Redesigning an antibody interface against a SnoaL-like protein

The site on this SnoaL-like domain-containing protein from Rhodobacterales posed a mixed chemical problem. Methionines and aromatic rings lay beside amides and acids, so a binder had to cover nonpolar surface while accommodating groups that are costly to remove from water.

The target sequence was: MTDSLHILFEAWGDPSPEARAEKTDAAIGSEFYYSDPNTPAPITTRDAYLEYIAQFSAMMPGAAAKVVAVSEHHGHARATVDFEKDGQRMVRGQYFADLKDGKVVRLIGFTGMGEPD

The starting antibody Fv was: VH: QVQLQQSGPRLVRPSQTLSLTCAISGDSIKKYAVFWSWIRQSPSRGLEWLGRTYFFMEWLNDYAVSVKSRITVNPDTSRNQFTLQLNSVTPEDTALYYCARIQVLIVNGQSLFFDYWGQGTLVTVSS VL: QSALTQPASVSGSPGQSITISCTGTSSDGGLSDNVNWYQQHPDKAPKVLLYEVSKRYSGVSSRFSGSKSGNTASLTISGLQAEDQADYHCSSEAGNSLLVFGGGTKLTVL

Computed backbone of the complex, before any changes:
């Protein structure tokens, strides 16, 4: 089960800061590493990550992240995530995660449909 | 310290493409939670927001409905600038064009205002 | 056909107070709480005075104040000075992250 990845991305676009924090805390481990093409540097703290996803909500009100596919083996996961607004996909990302004790400890995102160009 | 410097032709023929450039100094175009926008001003319509570009994992755009079919706003990260292209212009597109920045602020709410503006470029569309 | 309605002009004498209104026209809603006010002197770019209805941008005089009641926002300038003669623009968010401006108000200081 990859419930932690689903919960993690459900925090993106939640208008409630408290709900974003609650979902994030339910999903991530005590160590957490996050990076995507938008971050100027990798994010290594809970509070910096929460600030980062709060900016997503502020820039794109009503947008959300939806996990559309997951495959997993040996504590590693690949997730395809659609960032959507008004029923339309704005960006598709490919995320690679490491899980420890059912919690996300490392999450690295790239853009792309998931196929070679 | 942030400065937006505009450049481009001031006279464009009807049916051609209006092209303007906005060079950014004192900030990075790829800065998180920033909108890079084009706005124009005419006596008949006042200030009119045209569109923006911004970065979230890849470059995204939003365009005003009135120009959506004719407008393109492109970033150029290597030169730290962004451009406006408005196709198929008519005399109704004659206006003073501005580029402007919004820095999205989330402290105690969401703030969406244009804090830095370019100097303006008067573009005349005439035969 | 601005989505926000402002009076075309207002005037006042030095030392007086004046108010400029900004009223939303509802096609998809009214005036949001993200109402901004810009001052524009001749041949200059606009500059922000107020944001979020009533918050003053850094360096803006306390003579400028803002309020909102229902679908109308107001910019009030107290203690008018000659240099306040300018155009004033309101803006707000429309749905889908679109921005709209009022038609603008020319303030003349007599």
């Amino acid at each position: 089960m990859t419930d932690s990845l689903h919960i993690l991305f459900e925090a993106w676009g939640d208008p409630s800061p408290e709900a974003r924090a609650e979902k994030t805390d339910a999903a991530i481990g005590s160590e957490f590493y996050y990076s995507d093409p938008n971050t100027p540097a990798p994010i290594t703290t809970r509070d910096a990550y929460l600030e980062y996803i709060a900016q997503f909500s502020a820039m794109m009100p009503g947008a959300a992240a939806k996990v559309v596919a997951v495959s997993e083996h040996h504590g590693h996961a690949r997730a395809t995530v659609d960032f959507e607004k008004d029923g339309q996909r704005m960006v598709r990302g490919q995320y690679f995660a490491d899980l420890k004790d059912g919690k996300v400890v490392r999450l690295i995102g790239f853009t792309g449909m998931g196929e070679p160009d | 310290q942030v400065q937006l410097q505009q450049s481009g032709p001031r006279l464009v023929r009807p049916s051609q493409t209006l092209s303007l450039t906005c060079a950014i100094s004192g900030d990075s175009i790829k800065k998180y939670a920033v909108f890079w926008s084009w706005i124009r001003q005419s006596p008949s319509r006042g200030l009119e927001w045209l569109g923006r570009t911004y970065f979230f994992m890849e470059w995204l755009n939003d365009y005003a409905v009135s120009v959506k079919s004719r407008i393109t706003v492109n970033p150029d990260t290597s030169r730290n600038q962004f451009t406006l292209q408005l196709n198929s212009v008519t005399p109704e597109d004659t206006a003073l064009y501005y580029c402007a920045r919004i820095q999205v602020l989330i402290v105690n709410g969401q703030s969406l205002f244009f804090d830095y503006w370019g100097q303006g470029t008067l573009v005349t569309v005439s035969s | 056909q601005s989505a926000l309605t402002q009076p075309a002009s207002v005037s006042g004498s030095p030392g007086q107070s004046i108010t400029i209104s900004c009223t939303g026209t509802s096609s998809d809603g009214g005036l949001s709480d993200n109402v901004n006010w810009y001052q524009q002197h001749p041949d200059k770019a606009p500059k922000v005075l107020l944001y979020e209805v009533s918050k003053r941008y850094s360096g803006v005089s306390s003579r400028f104040s803002g309020s909102k009641s229902g679908n109308t926002a107001s910019l009030t300038i107290s203690g008018l000075q000659a240099e306040d003669q300018a155009d004033y623009h309101c803006s707000s968010e429309a749905g889908n992250s679109l921005l709209v401006f009022g038609g603008g108000t020319k303030l003349t200081v007599l």

All structures and outcomes were computed, and none was confirmed by experiment. Antibody residues carry HC (heavy chain) or LC (light chain) and are numbered sequentially along each chain; residues without either label belong to the target. Each variant was compared with the parent, the best design up to that point.

The first replacement was HC Tyr32 to Phe, in CDR-H1. The tyrosine touched Asn38, Tyr52 and Gln55 and hydrogen-bonded to the Tyr52 backbone. The change was predicted to be harmless, but was not kept. The ring still met Tyr52 and Gln55, suggesting that the hydroxyl added little.

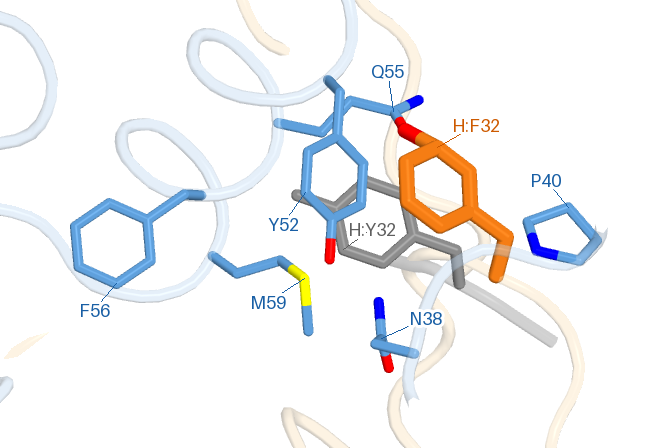
HC Tyr32 to Phe near Asn38, Tyr52 and Gln55, with the old side chain gray, the new orange and target residues blue. The close-ups each come from a single predicted structure, whose polar contacts are dashed; the discussion ignores those that don't recur across predictions.

The next variant combined HC Lys30 to Tyr, HC Ala33 to Thr, HC Phe56 to Tyr and HC Glu58 to Asn. The lysine grazed Pro37, the alanine met Gln55 and Met59, and the glutamate touched Val91. HC Phe56, in CDR-H2, sat among the target's Trp12, Asn38, Phe56, Met60 and Phe83. The calculation strongly disfavored this set. HC Tyr56 hydrogen-bonded to the target backbone but lost Trp12, Met60 and Phe83. Its hydroxyl may have suited that oily pocket poorly, though it was not tested alone.

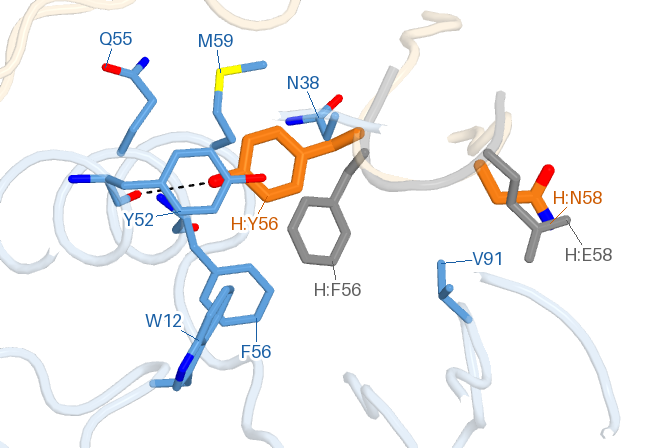
HC Phe56 to Tyr and HC Glu58 to Asn, near Trp12, Asn38 and Val91.

In CDR-H3, HC Ile106 to Leu and HC Gln110 to Lys altered residues lying against Ala54 and Gln55, and against Ala58, respectively. HC Ser111 to Thr and LC Glu93 to Ile changed positions without steady contacts. The variant matched the parent in silico and was set aside. Contact with Ala54 vanished and that with Ala58 faded, so this helical edge seemed tolerant.

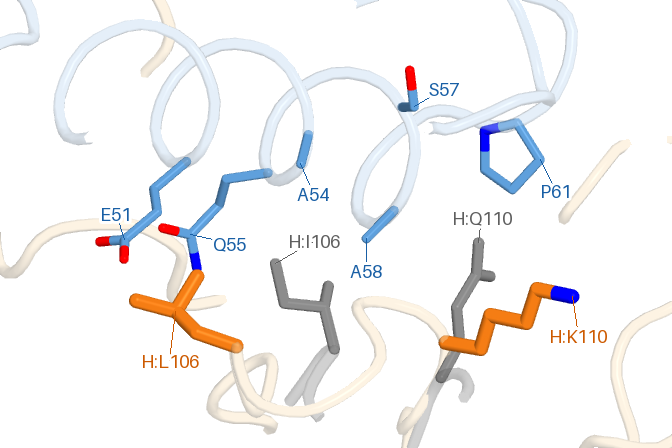
HC Ile106 to Leu and HC Gln110 to Lys, near Ala54, Gln55 and Ala58.

HC Tyr32 to Ile came with HC Phe35 to Trp, HC Tyr54 to Arg and LC Ser97 to Met. These replaced the ring beside Tyr52, two rings against Met59 and a serine hydrogen-bonded to Lys85. By the model, the variant was far less likely to bind. No reliable binding arrangement emerged, so contacts could not explain the result.

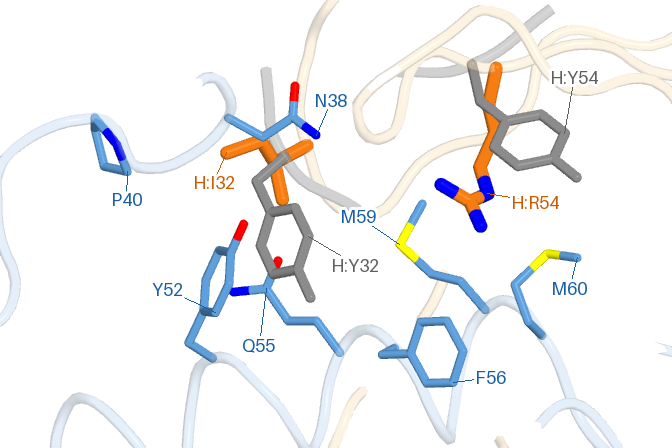
HC Tyr32 to Ile and HC Tyr54 to Arg, near Tyr52, Met59 and Met60.

HC Met57 to Phe changed a CDR-H2 residue that reached Asp36, Pro37, Phe83, Val91 and Phe110. This variant outperformed the parent in silico and took its place. The ring kept those neighbors and added Gly93, Tyr95 and Thr111, while its backbone hydrogen-bonded to Asn38 and Thr111. A broad, rigid side chain probably filled the hollow against the target's strands more completely.

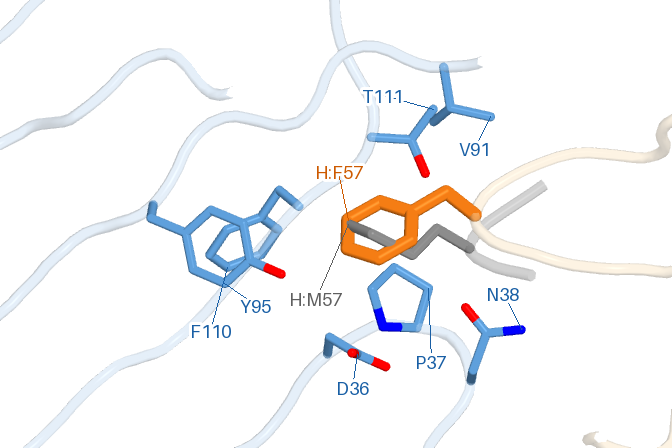
HC Met57 to Phe, near Pro37, Tyr95, Phe110 and Thr111.

Next door, HC Phe55 to Glu and HC Phe56 to Thr replaced a ring against Asn38 and the ring in the Trp12 pocket. The pair was predicted to be very harmful. The glutamate only brushed Met59, and the threonine touched Met59 and Met60 without reaching Trp12 or Phe83. Vacating the pocket was a likely cost.

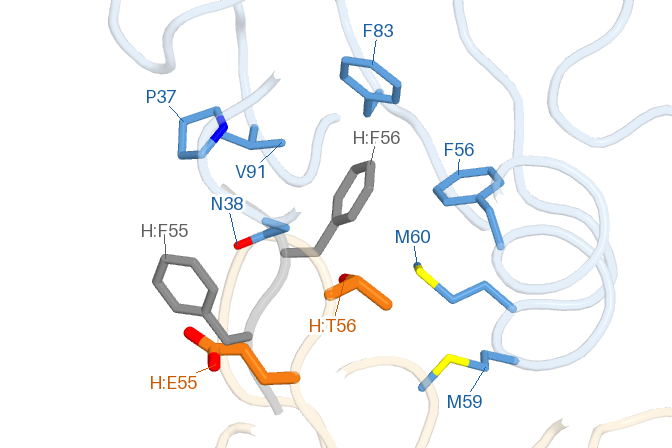
HC Phe55 to Glu and HC Phe56 to Thr, near Asn38, Met59 and Met60.

HC Phe56 to His and HC Phe57 to Leu changed both rings adjoining Phe83. They came with HC Val104 to Ile, at Gln55 and Met59, and HC Val107 to Thr, which had no steady partner. The variant underperformed in silico. The histidine hydrogen-bonded to Asn38 but lost Met60, and the leucine lost Gly93, Tyr95 and Phe110. The new bond apparently did not make up for reduced nonpolar contact.

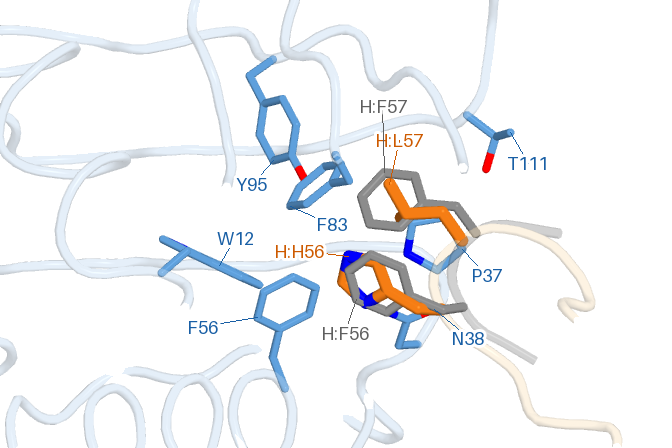
HC Phe56 to His and HC Phe57 to Leu, near Trp12, Phe83 and Tyr95.

Another variant returned HC Phe57 to Met in the Tyr95 hollow, adding HC Ile106 to Thr by Ala54 and Gln55, HC Gln110 to Asp by Ala58, and LC Ser97 to Thr, loosely near Pro61 and Lys85. The calculation showed no clear preference, so the parent stayed. The methionine lost Asp36, Gly93 and Tyr95, while HC Thr106 hydrogen-bonded to Glu51. The accompanying replacements may have offset the loss of the ring.

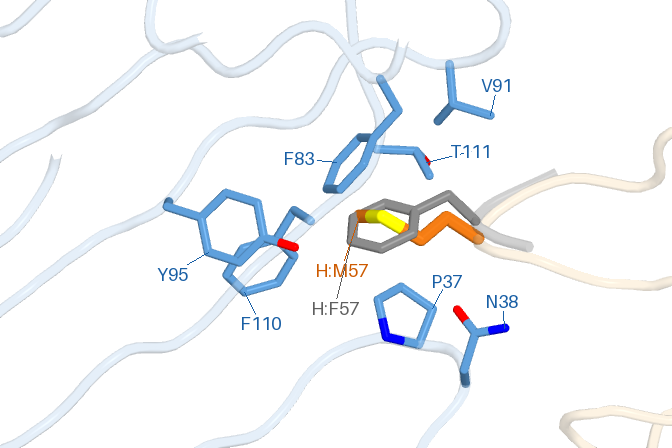
HC Phe57 to Met, near Phe83, Val91, Tyr95 and Phe110.

HC Tyr32 to Phe was then tried on this parent, where the tyrosine also touched Met59 and bonded to the backbone of target Tyr52 and Phe56. It was predicted to be neutral and was not retained. Both bonds disappeared while the ring kept its neighbors, perhaps because the bonds only repaid the cost of taking the hydroxyl out of water.

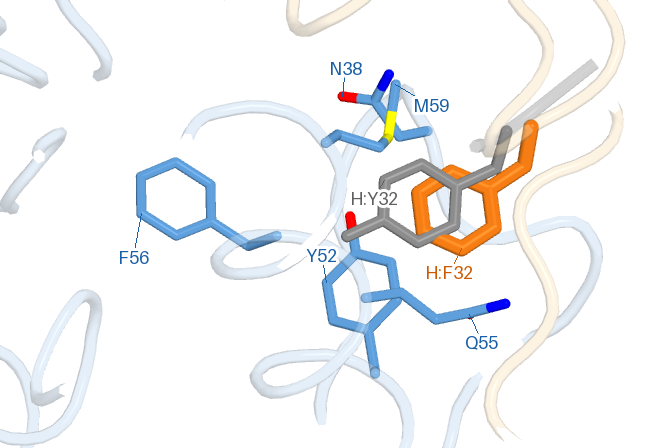
HC Tyr32 to Phe, near target Tyr52, Phe56 and Met59.

HC Ala33 to Pro and HC Tyr54 to Phe followed. The alanine rested against Gln55 and Met59, the tyrosine against Met60. Favored by the calculation, the pair was carried forward. The proline kept the alanine's contacts, and HC Phe54 met both methionines, although HC Tyr32 lost its bond to Tyr52. Proline may have stiffened CDR-H1, or the less polar ring may have suited the methionines; the two were not separated.

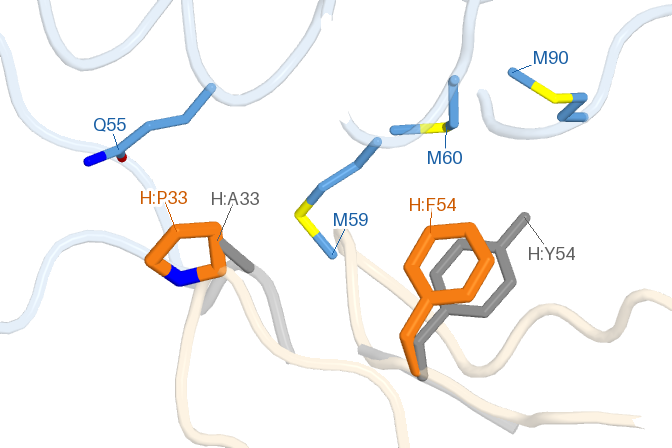
HC Ala33 to Pro and HC Tyr54 to Phe, near Gln55, Met59 and Met60.

HC Tyr32 to Phe, HC Phe35 to Gly and HC Val104 to Ala trimmed side chains touching Met59, while HC Phe55 to Trp enlarged one at Asn38. This variant was about as likely to bind as the parent, by the model, and was dropped. The glycine scarcely reached Met59, but HC Arg52 bonded to that residue's backbone and the tryptophan to Asn38, possibly compensating.

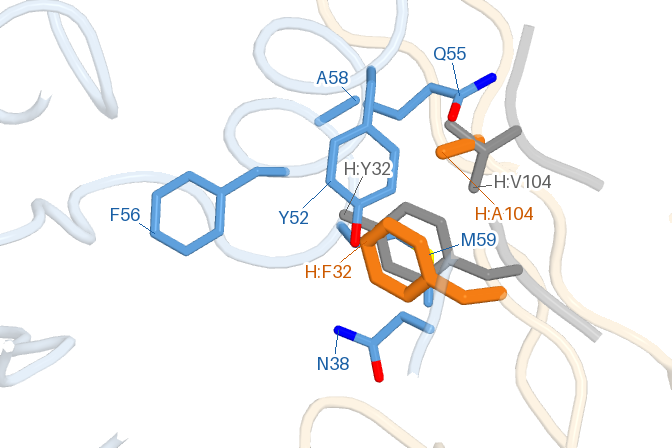
HC Tyr32 to Phe and HC Val104 to Ala, near Tyr52, Ala58 and Met59.

The same neighbors of Met59 changed differently in HC Tyr32 to Thr, HC Phe35 to Ile and HC Val104 to Pro, joined by LC Ser97 to Lys at Pro61. The set underperformed by a wide margin in silico. The threonine only skimmed Asn38 and Gln55, HC Phe56 lost Phe83, and HC Phe57 lost Pro37 and Gly93. A ring at HC 32 may help seat the adjacent loop, though other replacements could share the blame.

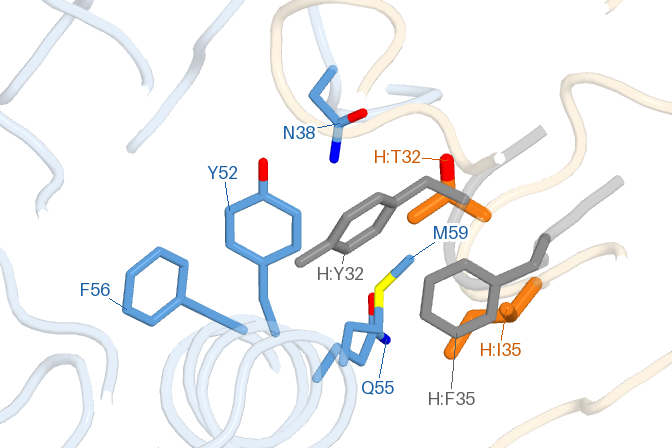
HC Tyr32 to Thr and HC Phe35 to Ile, near Asn38, Gln55 and Met59.

HC Tyr32 to Phe, beside Tyr52, was also combined with HC Ile106 to Val, HC Leu112 to Ile and LC Ser97 to Glu. The old isoleucine touched Glu51, Ala54 and Gln55, the leucine grazed Ala58, and the serine met Pro61. Together they were predicted to be helpful, and all four entered the parent. HC Phe57 regained contact with Thr111, the valine lost Glu51, and the glutamate had no steady partner. These small shifts did not clearly explain the gain.

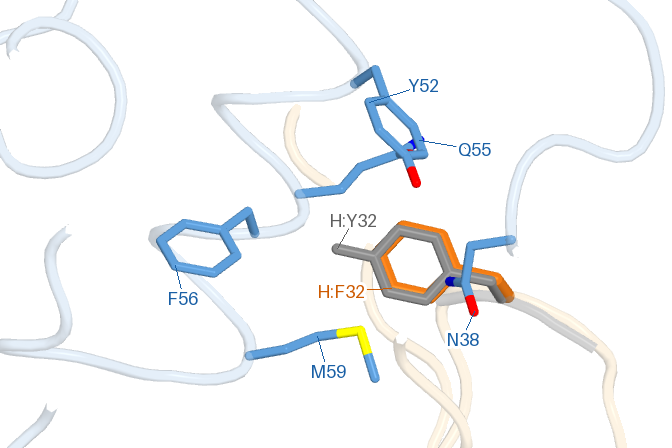
HC Tyr32 to Phe, near Asn38, Tyr52, Gln55 and Met59.

HC Gln110 to Pro, at Ala58, was paired with LC Lys55 to Leu, which lacked a steady contact. The calculation was indifferent, and the parent remained. Proline still touched Ala58, suggesting that this contact did not need an amide.

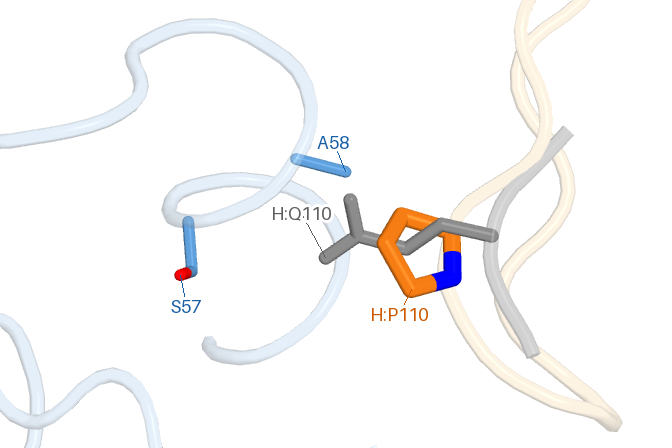
HC Gln110 to Pro, near Ser57 and Ala58.

HC Pro33 to Ala and HC Phe35 to Gly, both at Met59, accompanied HC Phe55 to Trp at Asn38 and HC Gln110 to Asp at Ala58. The model rated this variant less likely to bind. The aspartate formed a salt bridge with Arg20, but CDR-H1 largely released Met59 and HC Phe57 lost Gly93 and Tyr95. Since the glycine and tryptophan had been tolerated earlier, the cost probably depended on the combination.

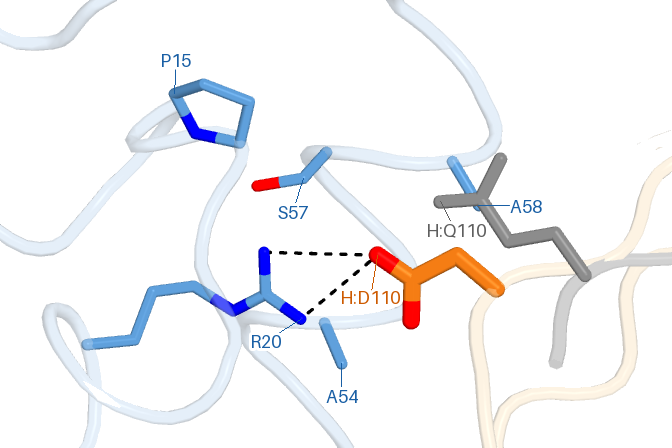
HC Gln110 to Asp, near Arg20 and Ala58.

HC Phe32 to Tyr and HC Pro33 to Ala, both against Gln55 and Met59, were tried with HC Phe55 to Leu at Asn38 and HC Phe57 to His in the Tyr95 hollow. The combination was disfavored by the calculation. Histidine hydrogen-bonded to Asn38 and Tyr95 but gave up Pro37, Phe83, Gly93 and Phe110, consistent with a hollow that prefers a nonpolar occupant.

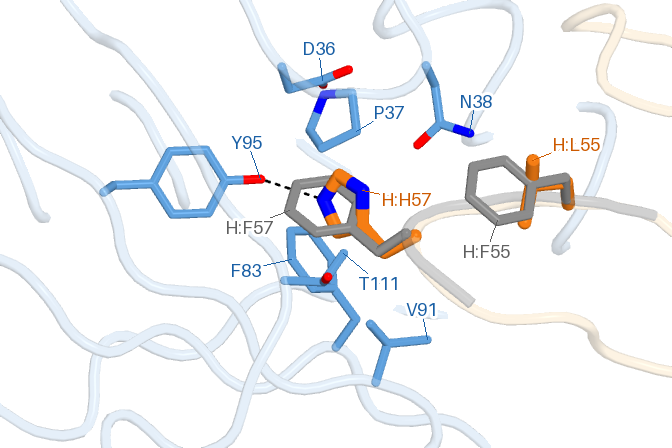
HC Phe57 to His and HC Phe55 to Leu, near Asn38, Phe83 and Tyr95.

HC Phe35 to Val and HC Leu60 to Asn replaced a ring on Met59 and a leucine against Met90 and Val91. They were predicted to be harmful. The valine still reached Met59, but the asparagine lost Val91 and hardly met Met90. HC Phe56 and HC Phe57 both shed pocket contacts, and HC Arg52 approached the like-charged Lys85. The leucine may have helped hold CDR-H2 in place.

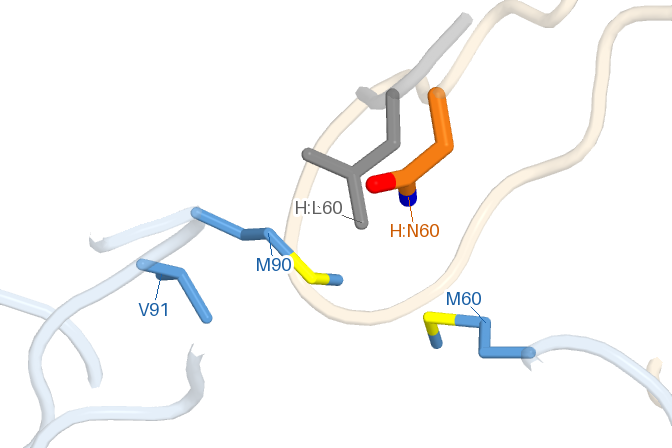
HC Leu60 to Asn, near Met60, Met90 and Val91.

The best design overall carried HC Tyr32 to Phe, HC Ala33 to Pro, HC Tyr54 to Phe, HC Met57 to Phe, HC Ile106 to Val, HC Leu112 to Ile and LC Ser97 to Glu. It far outperformed the start in silico, with a confidently predicted interface.

Its sequence was: VH: QVQLQQSGPRLVRPSQTLSLTCAISGDSIKKFPVFWSWIRQSPSRGLEWLGRTFFFFEWLNDYAVSVKSRITVNPDTSRNQFTLQLNSVTPEDTALYYCARIQVLVVNGQSIFFDYWGQGTLVTVSS VL: QSALTQPASVSGSPGQSITISCTGTSSDGGLSDNVNWYQQHPDKAPKVLLYEVSKRYSGVSSRFSGSKSGNTASLTISGLQAEDQADYHCSSEAGNELLVFGGGTKLTVL

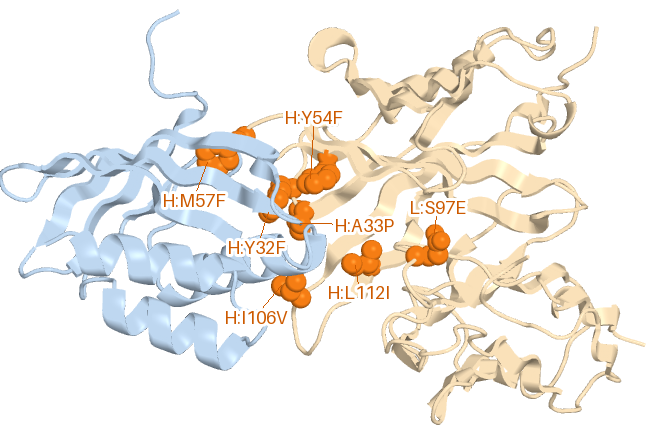
The final complex, with the target pale blue, the binder pale orange and side chains that differ from the start as orange spheres.

The predictions favored a largely nonpolar interface centered on CDR-H2. Phenylalanine suited both HC 56, against Trp12 and Phe83, and HC 57, against Tyr95 and Phe110, where it was the only replacement shown to help by itself. Around this core, the favored designs had an aromatic ring at HC 32, with its hydroxyl optional, and hydrophobic cover for Met59, Met60 and Val91 from HC Pro33, HC Phe54 and HC Leu60. HC 106 and HC 110 accepted varied side chains. The combinations to avoid, by the model, were those that made HC 56, HC 57 or HC 60 more polar or removed the ring at HC 32, even when they brought new hydrogen bonds.